# Designing an antibody Fv against limonene-1,2-epoxide hydrolase

Target, limonene-1,2-epoxide hydrolase: MTAPDDITALARRFFDAIEQGDIATVRAIYAPDAVIWHNTDELDSTPAENAEVLQGFIDRIRERRYENRRVDVFPGGFVQQHLLTGLHRNGQRLRLVACIVCRVSNGRITRLDEYFDSAAVAPWRA

Starting heavy and light chains, each numbered sequentially: VH: EVQLVQSGAEVKKPGSSVKVSCKASGYTFLDYILSWVRQAPGQGLEWMGEIIPKYGSAYYAQKFQGRVTITADESTSTAYMELSSLRSEDTAVYYCARLHEVLIFGLAYWGQGTLVTVSS VL: NFMLTQPHSVSESPGKTVTISCTRSSGVSGLKRLQWYQQRPGSAPTTVIYRGTERPSGVPDRFSGSIDSSSNSASLTISGLKTEDEADYYCQSVDYIKGVFVFGGGTKLTVL

Predicted complex (target, then binder):
């Protein structure tokens, strides 16, 4: 059973790793059988599949910041709400509000569900 | 109903340019990325690039970088693809296509296509 | 290079079943985000499968899609073949590293 303070620290470490472009840390935080899901594709992804998508995101978007982080811990997981900002390689600054629900076991994320406005995501992929 | 209506066929000489239009209707033009895809006679589909109409920002496949310009005019809900320094290999049908409403990885709506013939 | 490889052509008789493969050259994320398009002569492509296995409304249930992660491939299966199914079929996915759409080379289906 992962203690609430350990879950809070895990959430901070996870999103800080993405800001830093540290996909190795992101993969280490995922349990081997973790499931990653986004409302924009409605598909269950493996850690390896998610890492490939994250690599593309990191390559296109610089100055990534998870601003206004609100983390609420519950038994077995956490919810983080934030404003994601970044600088697209085309020179535009982008904004995306998101809500992420994670399940945590043995100090690792076993499920990540991310929700955002699908129309706001398209510029991030471009 | 989403519709993408393209300009008519064109015959061009090598070294010239062509500009194909794609007029969109039935949705909020600024909300969706439009892609351009071409198909040479007897060949497959080839993605050329896309535009984000809200920002006027375009991204191109490496093969076309430097020869293609994709633009959008909000006031007419029309996207354009201009290909310069035309060669006979550029003879193809050129399609515009719009992303799916929810899923950001598929082209759900296609224009009718515009044949561009490059010959001397 | 991220590529999608399809057979150049397949043929089969009316009423039979055909399967068209689409093999990914590299990466792990593209098969679940793979579309199949049908293109009849002189027409624009239309979607017959999205997300590897899903049919859009209006597509007959004799069209089905499948994914085989172990062989890095997706397949389009058309059962109960009709002469109207004679068309070119393309798979398409996204290269998330480069942010581009990638098409397979296309498969010409002949119904004899």
């Amino acid at each position: 059973m992962t203690a609430p303070d350990d879950i809070t620290a895990l959430a901070r470490r996870f999103f800080d790793a993405i800001e830093q472009g540290d996909i190795a840390t992101v993969r280490a935080i995922y349990a081997p059988d973790a499931v990653i899901w986004h409302n924009t594709d409605e598909l269950d992804s493996t850690p390896a599949e998610n890492a490939e998508v994250l690599q593309g995101f990191i390559d296109r978007i610089r100055e990534r910041r998870y601003e206004n982080r609100r983390v609420d811990v519950f038994p077995g997981g956490f919810v983080q709400q934030h404003l994601l900002t970044g600088l697209h390689r085309n020179g535009q600054r982008l904004r995306l509000v998101a809500c992420i629900v994670c399940r945590v076991s043995n100090g690792r994320i076993t499920r990540l569900d991310e929700y955002f406005d699908s129309a706001a995501v398209a510029p991030w992929r471009a | 109903e989403v519709q993408l209506v393209q300009s008519g066929a064109e015959v061009k000489k090598p070294g010239s340019s062509v500009k194909v239009s794609c007029k969109a209707s039935g949705y909020t033009f600024l909300d969706y990325i439009l892609s351009w895809v071409r198909q040479a006679p007897g060949q497959g589909l080839e993605w050329m690039g896309e535009i984000i109409p809200k920002y006027g920002s375009a991204y191109y496949a490496q093969k076309f970088q430097g020869r293609v310009t994709i633009t959008a005019d909000e006031s007419t809900s029309t996207a354009y693809m201009e290909l310069s320094s035309l060669r006979s290999e550029d003879t193809a049908v050129y399609y515009c296509a719009r992303l799916h409403e929810v899923l950001i990885f598929g082209l759900a709506y296609w224009g009718q296509g515009t044949l561009v013939t490059v010959s001397s | 290079n991220f590529m999608l490889t399809q057979p150049h052509s397949v043929s089969e008789s009316p009423g039979k079943t055909v399967t068209i493969s689409c093999t990914r050259s590299s990466g792990v994320s593209g098969l679940k985000r793979l579309q199949w398009y049908q293109q009849r002569p002189g027409s624009a492509p239309t979607t017959v499968i999205y997300r590897g296995t899903e049919r859009p409304s209006g597509v007959p249930d004799r069209f089905s899609g499948s994914i085989d992660s172990s062989s890095n491939s997706a397949s389009l299966t058309i059962s109960g073949l009709k002469t109207e199914d004679e068309a070119d079929y393309y798979c398409q996915s996204v290269d998330y590293i480069k942010g581009v759409f990638v098409f397979g080379g296309g498969t010409k289906l002949t119904v004899l």

All structures and binding effects here are computed predictions, not measurements.

## Variant 1

Problem: Give a verdict on heavy F105→N with light K32→Y/R51→N/K98→Y: tighter, looser, or the same predicted binding?

Solution: Looser, by prediction. An aromatic ring and three positive charges disappear from the binding loops. Neither design can be placed reliably on the target, so contacts cannot explain the loss. The start remains the running best.

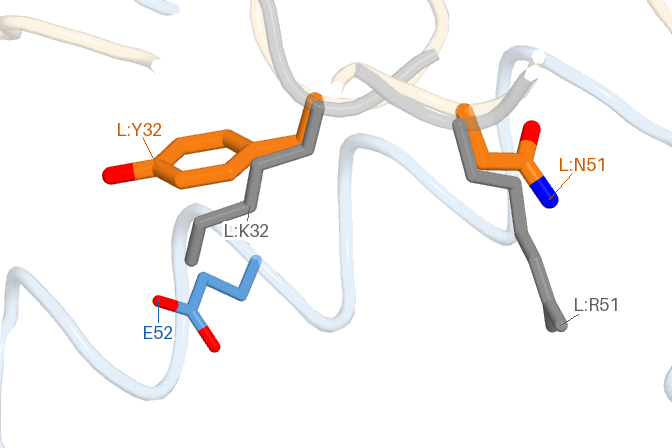
Light K32→Y/R51→N near target E52, with the old binder overlaid on the new pose, old side chains gray, new ones orange and target residues blue. In every panel, a dashed line is a polar contact in that particular model; the text goes by what most predictions agree on, which may be fewer bonds.

## Variant 2

Problem: Does heavy E101→G/L103→M with light G30→N/T53→I lose predicted affinity?

Solution: No, predicted affinity rises greatly, making this the running best. A well-defined pose emerges. Heavy M103 in CDR-H3 lies against target T40 and R125, while light N30 in CDR-L1 hydrogen-bonds to the backbone of target D44 and touches target E49. Heavy G101 and light I53 make no lasting contact, though removing a glutamate may help near this acidic surface. No substitution earns the credit alone.

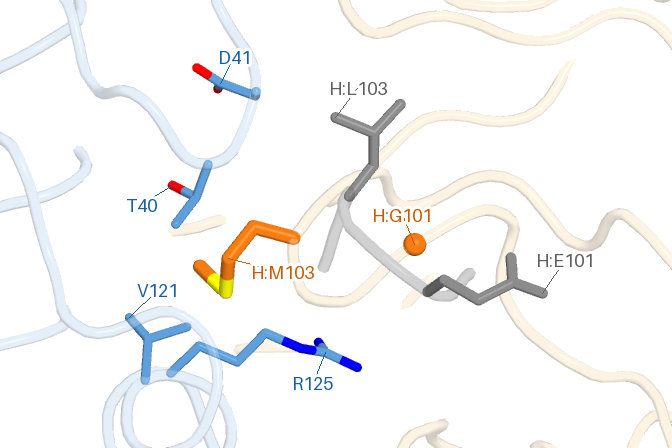
Heavy L103→M/E101→G with target T40, D41, V121 and R125.

## Variant 3

Problem: Is heavy I104→T worth pursuing for predicted binding?

Solution: No, it is predicted to bind far worse here. This CDR-H3 isoleucine only grazes target T40, yet the smaller, polar threonine leaves the pose uncertain. So faint a contact does not explain the drop.

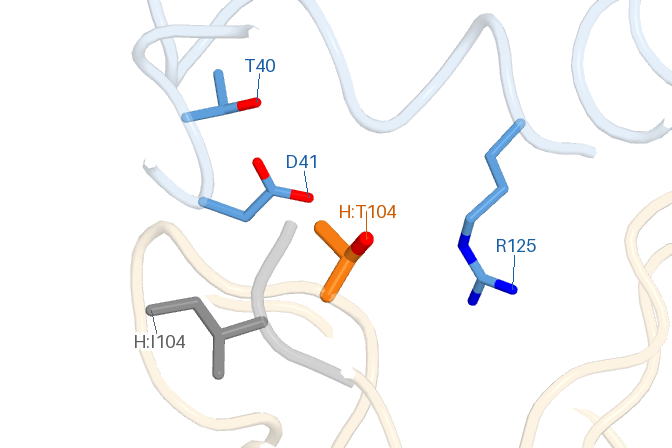
Heavy I104→T with target T40, D41 and R125.

## Variant 4

Problem: Judge heavy I33→N with light N30→F/I97→S/F101→W: tighter, looser, or the same modelled binding?

Solution: Far looser in the model, with no reliable pose. Phenylalanine cannot reproduce light N30's hydrogen bond. Polar residues also replace heavy I33 and light I97, which rest against target A122 and E52 respectively, while light F101, at the edge of target R125, grows bulkier. Any of these could contribute.

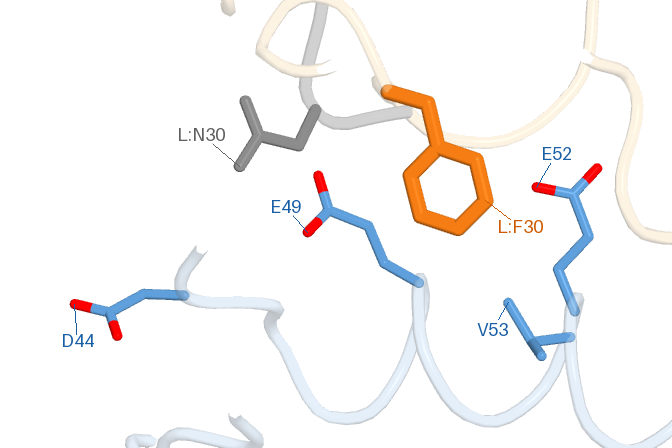
Light N30→F with target D44, E49, E52 and V53.

## Variant 5

Problem: Does light S29→E lose computed affinity?

Solution: Yes, computed affinity falls sharply. The CDR-L1 serine brushes target E49, and with glutamate the pose becomes uncertain. Repulsion from target E49 and nearby E52 is a plausible cause.

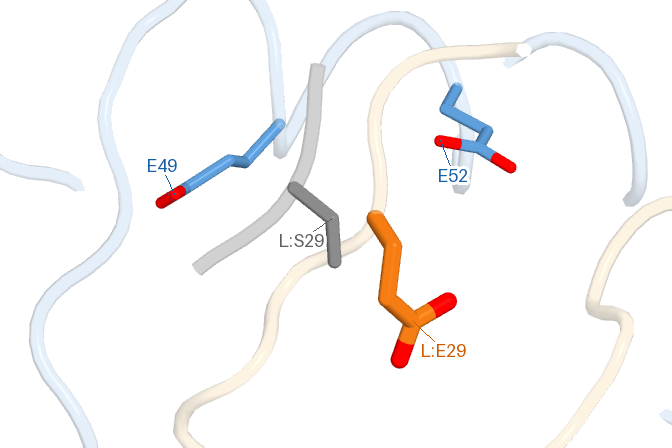
Light S29→E with target E49 and E52.

## Variant 6

Problem: Is heavy M103→G with light G99→L worth pursuing for predicted binding?

Solution: No, it is expected to bind far worse, and no clear pose remains. Glycine removes the side chain lying against target T40 and R125, while leucine adds bulk where light G99 skims target R60 and R125. Their effects cannot be separated.

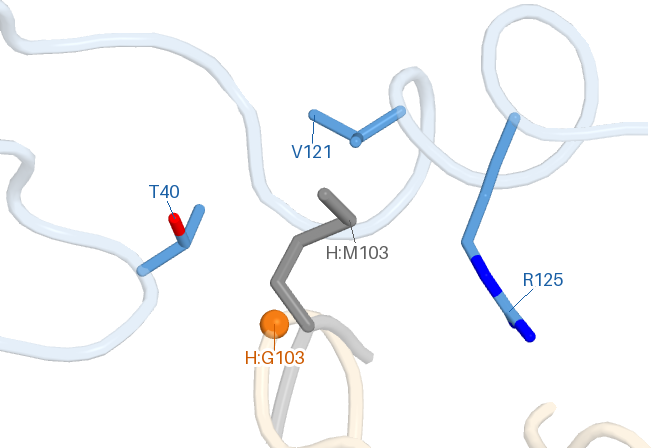
Heavy M103→G with target T40, V121 and R125.

## Variant 7

Problem: Give a verdict on light G99→M: tighter, looser, or the same predicted binding?

Solution: Tighter, by prediction, and it becomes the running best. Methionine in CDR-L3 settles against target R125, which glycine hardly reaches. Its flexible, nonpolar chain probably suits the arginine's hydrocarbon stem. That apparently outweighs losing heavy I52's contact with target P123 and two hydrogen bonds, from light N30 to target D44 and light Y96 to target R60.

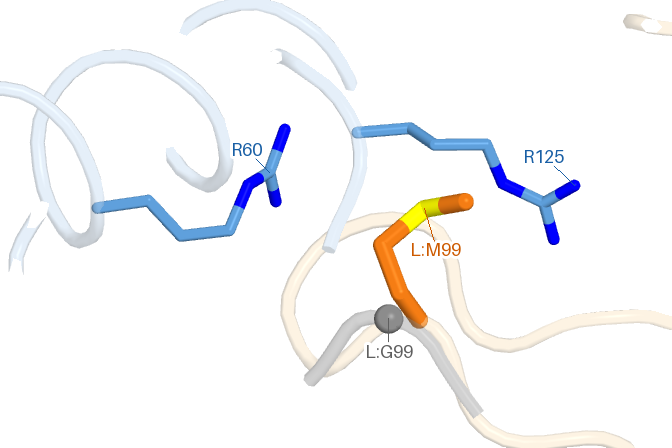
Light G99→M with target R60 and R125.

## Variant 8

Problem: Does heavy L34→I with light Y96→F lose modelled affinity?

Solution: No, modelled affinity improves, and both substitutions join the running best. Without its hydroxyl, the CDR-L3 ring contacts target E52 as well as V53. Heavy position 34 has no stable contact either way, so any effect is probably indirect. Elsewhere, heavy Y55 gains a hydrogen bond to target A119's backbone and light K32 meets target L43, although light D95 approaches the like-charged target E52. Neither substitution is tested alone.

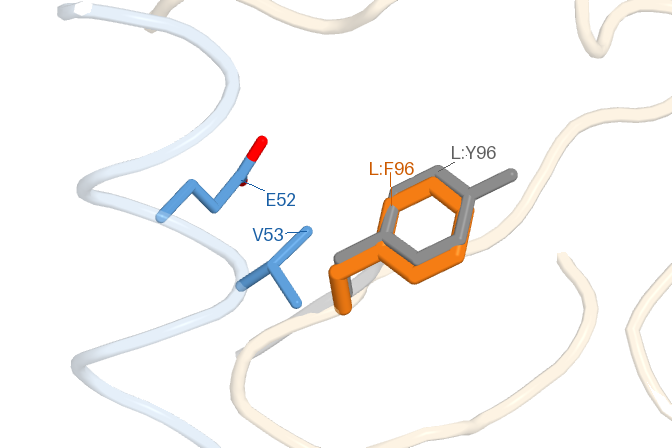
Light Y96→F with target E52 and V53.

## Variant 9

Problem: Is heavy M103→D with light V28→A/N30→G/F96→Y worth pursuing for predicted binding?

Solution: No, predicted binding is worse. The aspartate hydrogen-bonds to target T40 and forms a salt bridge with target R125, but that arginine loses its bridge to heavy E50 and its packing with heavy I33. Light A28 and S29 gain hydrogen bonds to target E52, while light position 30 loses those the running best makes to target D44 and S45. The new bonds seemingly fail to repay the old.

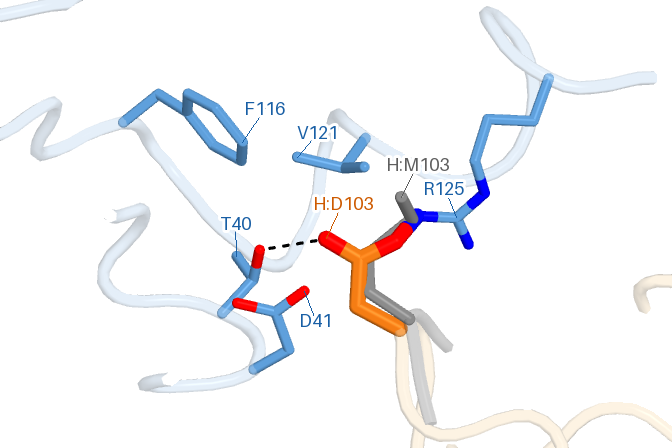
Heavy M103→D with target T40, D41, F116, V121 and R125.

## Variant 10

Problem: Judge heavy M103→P: tighter, looser, or the same computed binding?

Solution: Far looser, as computed. Proline still touches target T40 and adds D41, but heavy I33, Y55 and V102 lose contacts with target R125, A119 and A122 respectively. Its rigid ring may reshape CDR-H3 and shift the heavy chain against this target helix.

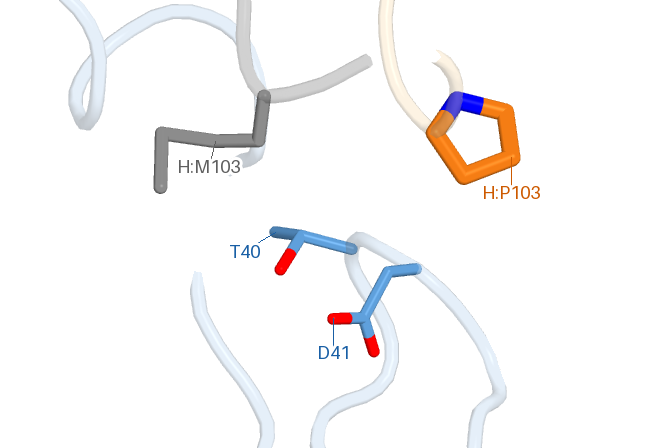
Heavy M103→P with target T40 and D41, the old binder overlaid on the new pose.

## Variant 11

Problem: Does heavy S57→N lose predicted affinity?

Solution: Yes, predicted affinity drops. Asparagine in CDR-H2 hydrogen-bonds to target Q92, which serine scarcely reaches, while light K32 and F96 lose contact with target L43 and E52 respectively. These changes do not clearly explain the drop, but an added hydrogen bond is evidently no guarantee of improvement.

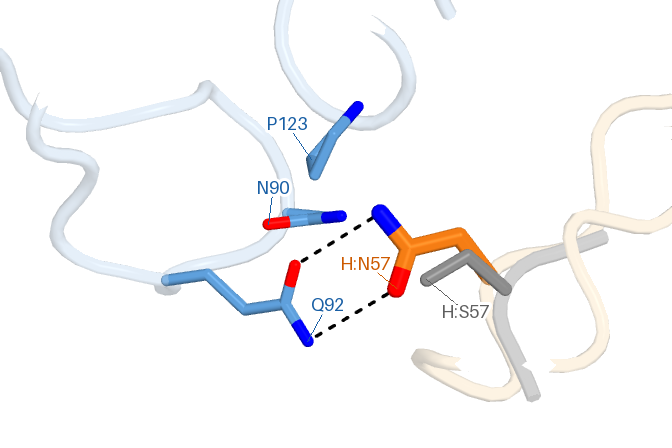
Heavy S57→N with target N90, Q92 and P123.

## Variant 12

Problem: Is heavy I33→A/S57→T/M103→G with light I97→S worth pursuing for modelled binding?

Solution: No, modelled binding is far worse, and the pose is unresolved. Three nonpolar side chains shrink together: heavy I33 on target R125, heavy M103 on target T40, and light I97 on target E52 and Q55. Lost packing is the likely cause, though the threonine may also contribute.

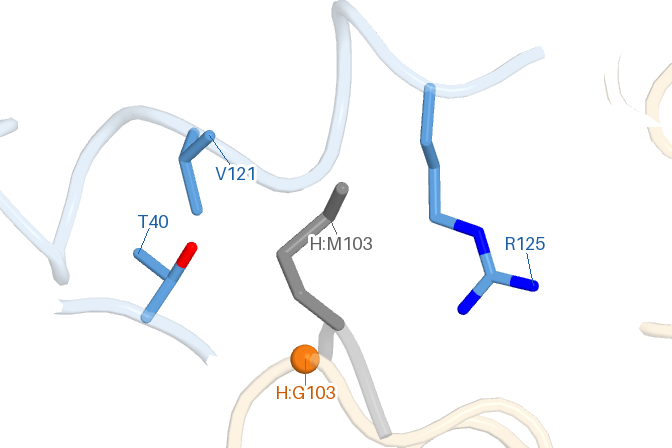
Heavy M103→G with target T40, V121 and R125, the variant overlaid on the earlier pose.

## Variant 13

Problem: Give a verdict on light N30→G/I53→T: tighter, looser, or the same predicted binding?

Solution: About the same, by prediction, so the running best stays. Light N30's hydrogen bonds and light R24's salt bridge to target E52 vanish. Perhaps in compensation, light V28's backbone bonds to target E52 and light S29 meets target E49. Light position 53 remains out of contact. This reversal hints that the heavy substitutions matter more in variant 2, although the background now differs.

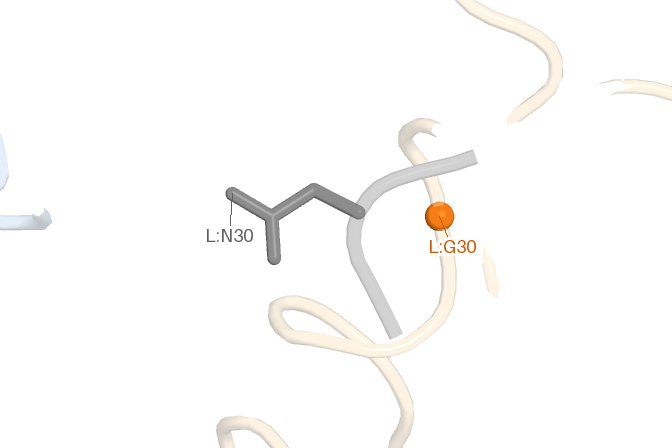
Light N30→G, the old binder overlaid on the new pose, with no target residue near enough to draw.

## Variant 14

Problem: Does heavy I104→T lose computed affinity in the present running best?

Solution: No, computed affinity is roughly preserved, and the running best keeps isoleucine. Threonine gives up contact with target D41, and light K32 and F96 part from target L43 and E52, at little apparent cost. The same substitution is very damaging in variant 3, so the changes adopted since may make the interface more tolerant.

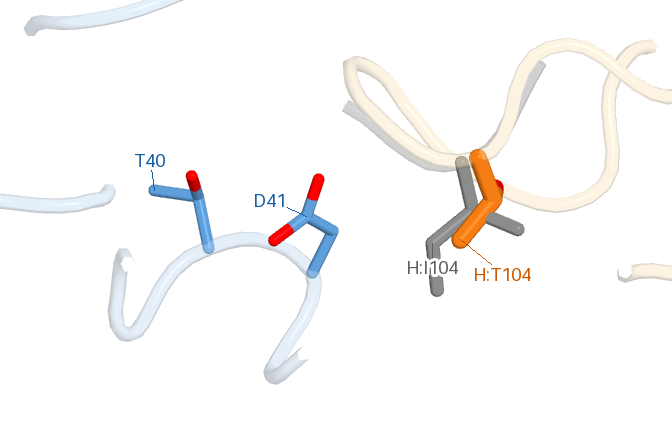
Heavy I104→T with target T40 and D41.

## Variant 15

Problem: Is heavy M103→G with light F96→Y worth pursuing for predicted binding?

Solution: No, it is predicted to bind far worse. Glycine only skims target T40, and tyrosine keeps target V53 but loses E52. Target R125 loses both heavy I33 and heavy E50, and heavy Y55's hydrogen bond disappears. New bonds from light K32 and R33 to target E49 and S45 apparently cannot offset these losses.

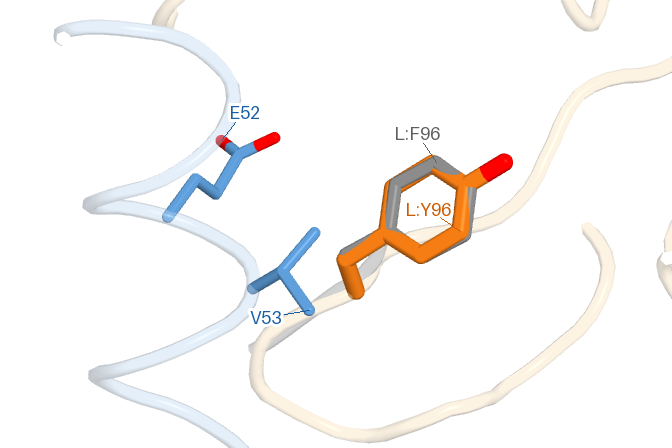
Light F96→Y with target E52 and V53.

## Variant 16

Problem: Judge heavy L99→P with light N30→G/F96→Y/M99→L: tighter, looser, or the same modelled binding?

Solution: Far looser in the model. Light L99 keeps target R60 and R125 but misses A126, light Y96 loses target E52, and light G30 makes no lasting contact. Heavy P99 loses a faint touch on target R125 and may distort CDR-H3. Heavy Y55's hydrogen bond also goes. No single cause is isolated.

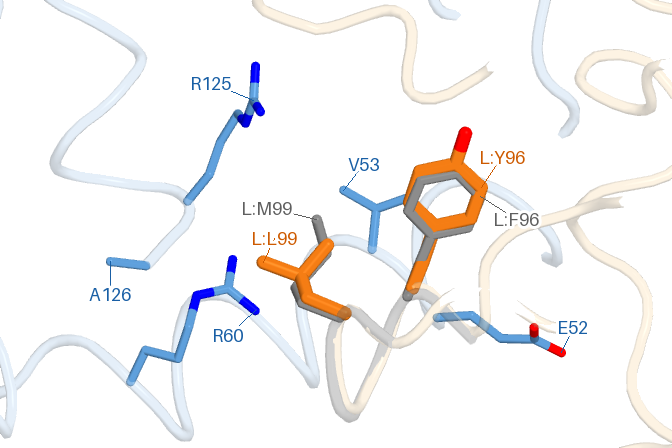
Light F96→Y/M99→L with target E52, V53, R60, R125 and A126.

## Variant 17

Problem: Does heavy Y32→H/G101→R/M103→L with light N30→G lose predicted affinity?

Solution: Yes, predicted affinity falls steeply. Heavy L103 retains target T40 and adds V121, heavy H32 stays out of contact, and CDR-L1 trades contacts much as in variant 13. Heavy R101 merely grazes target T40, but might strain a loop that favors glycine. The contacts alone do not explain the loss.

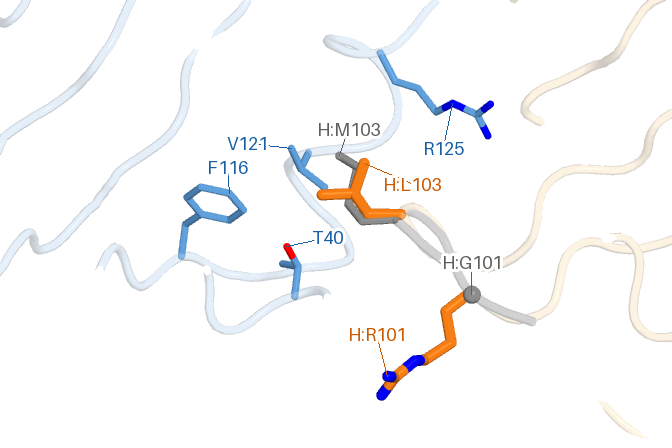
Heavy M103→L/G101→R with target T40, F116, V121 and R125.

## What this target wants

The overall best is variant 8, predicted to bind far better than the start. It carries heavy L34→I/E101→G/L103→M and light G30→N/T53→I/Y96→F/G99→M.

Final sequence: VH: EVQLVQSGAEVKKPGSSVKVSCKASGYTFLDYIISWVRQAPGQGLEWMGEIIPKYGSAYYAQKFQGRVTITADESTSTAYMELSSLRSEDTAVYYCARLHGVMIFGLAYWGQGTLVTVSS VL: NFMLTQPHSVSESPGKTVTISCTRSSGVSNLKRLQWYQQRPGSAPTTVIYRGIERPSGVPDRFSGSIDSSSNSASLTISGLKTEDEADYYCQSVDFIKMVFVFGGGTKLTVL

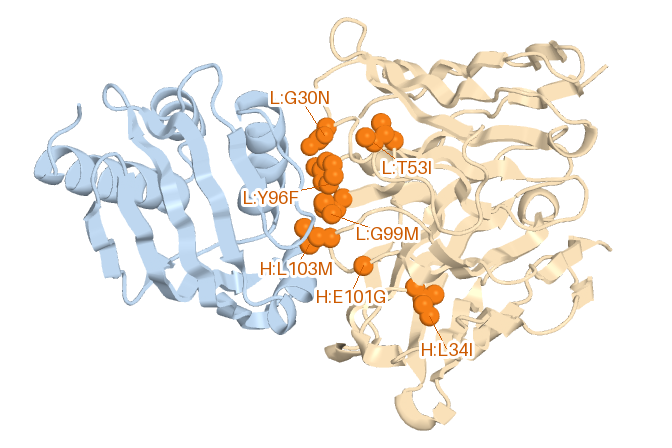
The final complex, with the target pale blue, the binder pale orange and side chains that differ from the start as orange spheres.

The predictions favor surrounding target R125 with nonpolar side chains (heavy I33, heavy F105 and light M99) and a salt bridge from heavy E50, while heavy I52, Y55 and V102 hold the same helix. Methionine at heavy 103, against target T40, and at light 99 has the clearest support from single substitutions. Combined changes also point to glycine at heavy 101 and to hydrophobic light F96 and I97 on the helix around target E52. Light R33 and R51 supply polar partners for target D41, whereas light N30 and heavy I104 appear replaceable in the final design.

The predictions disfavor glutamate at light 29 beside the acidic helix, proline at heavy 103, asparagine at heavy 57, and combinations that cut heavy M103 back to glycine. Overall, they favor preserving the contacts around target R125 over trading them for new polar bonds.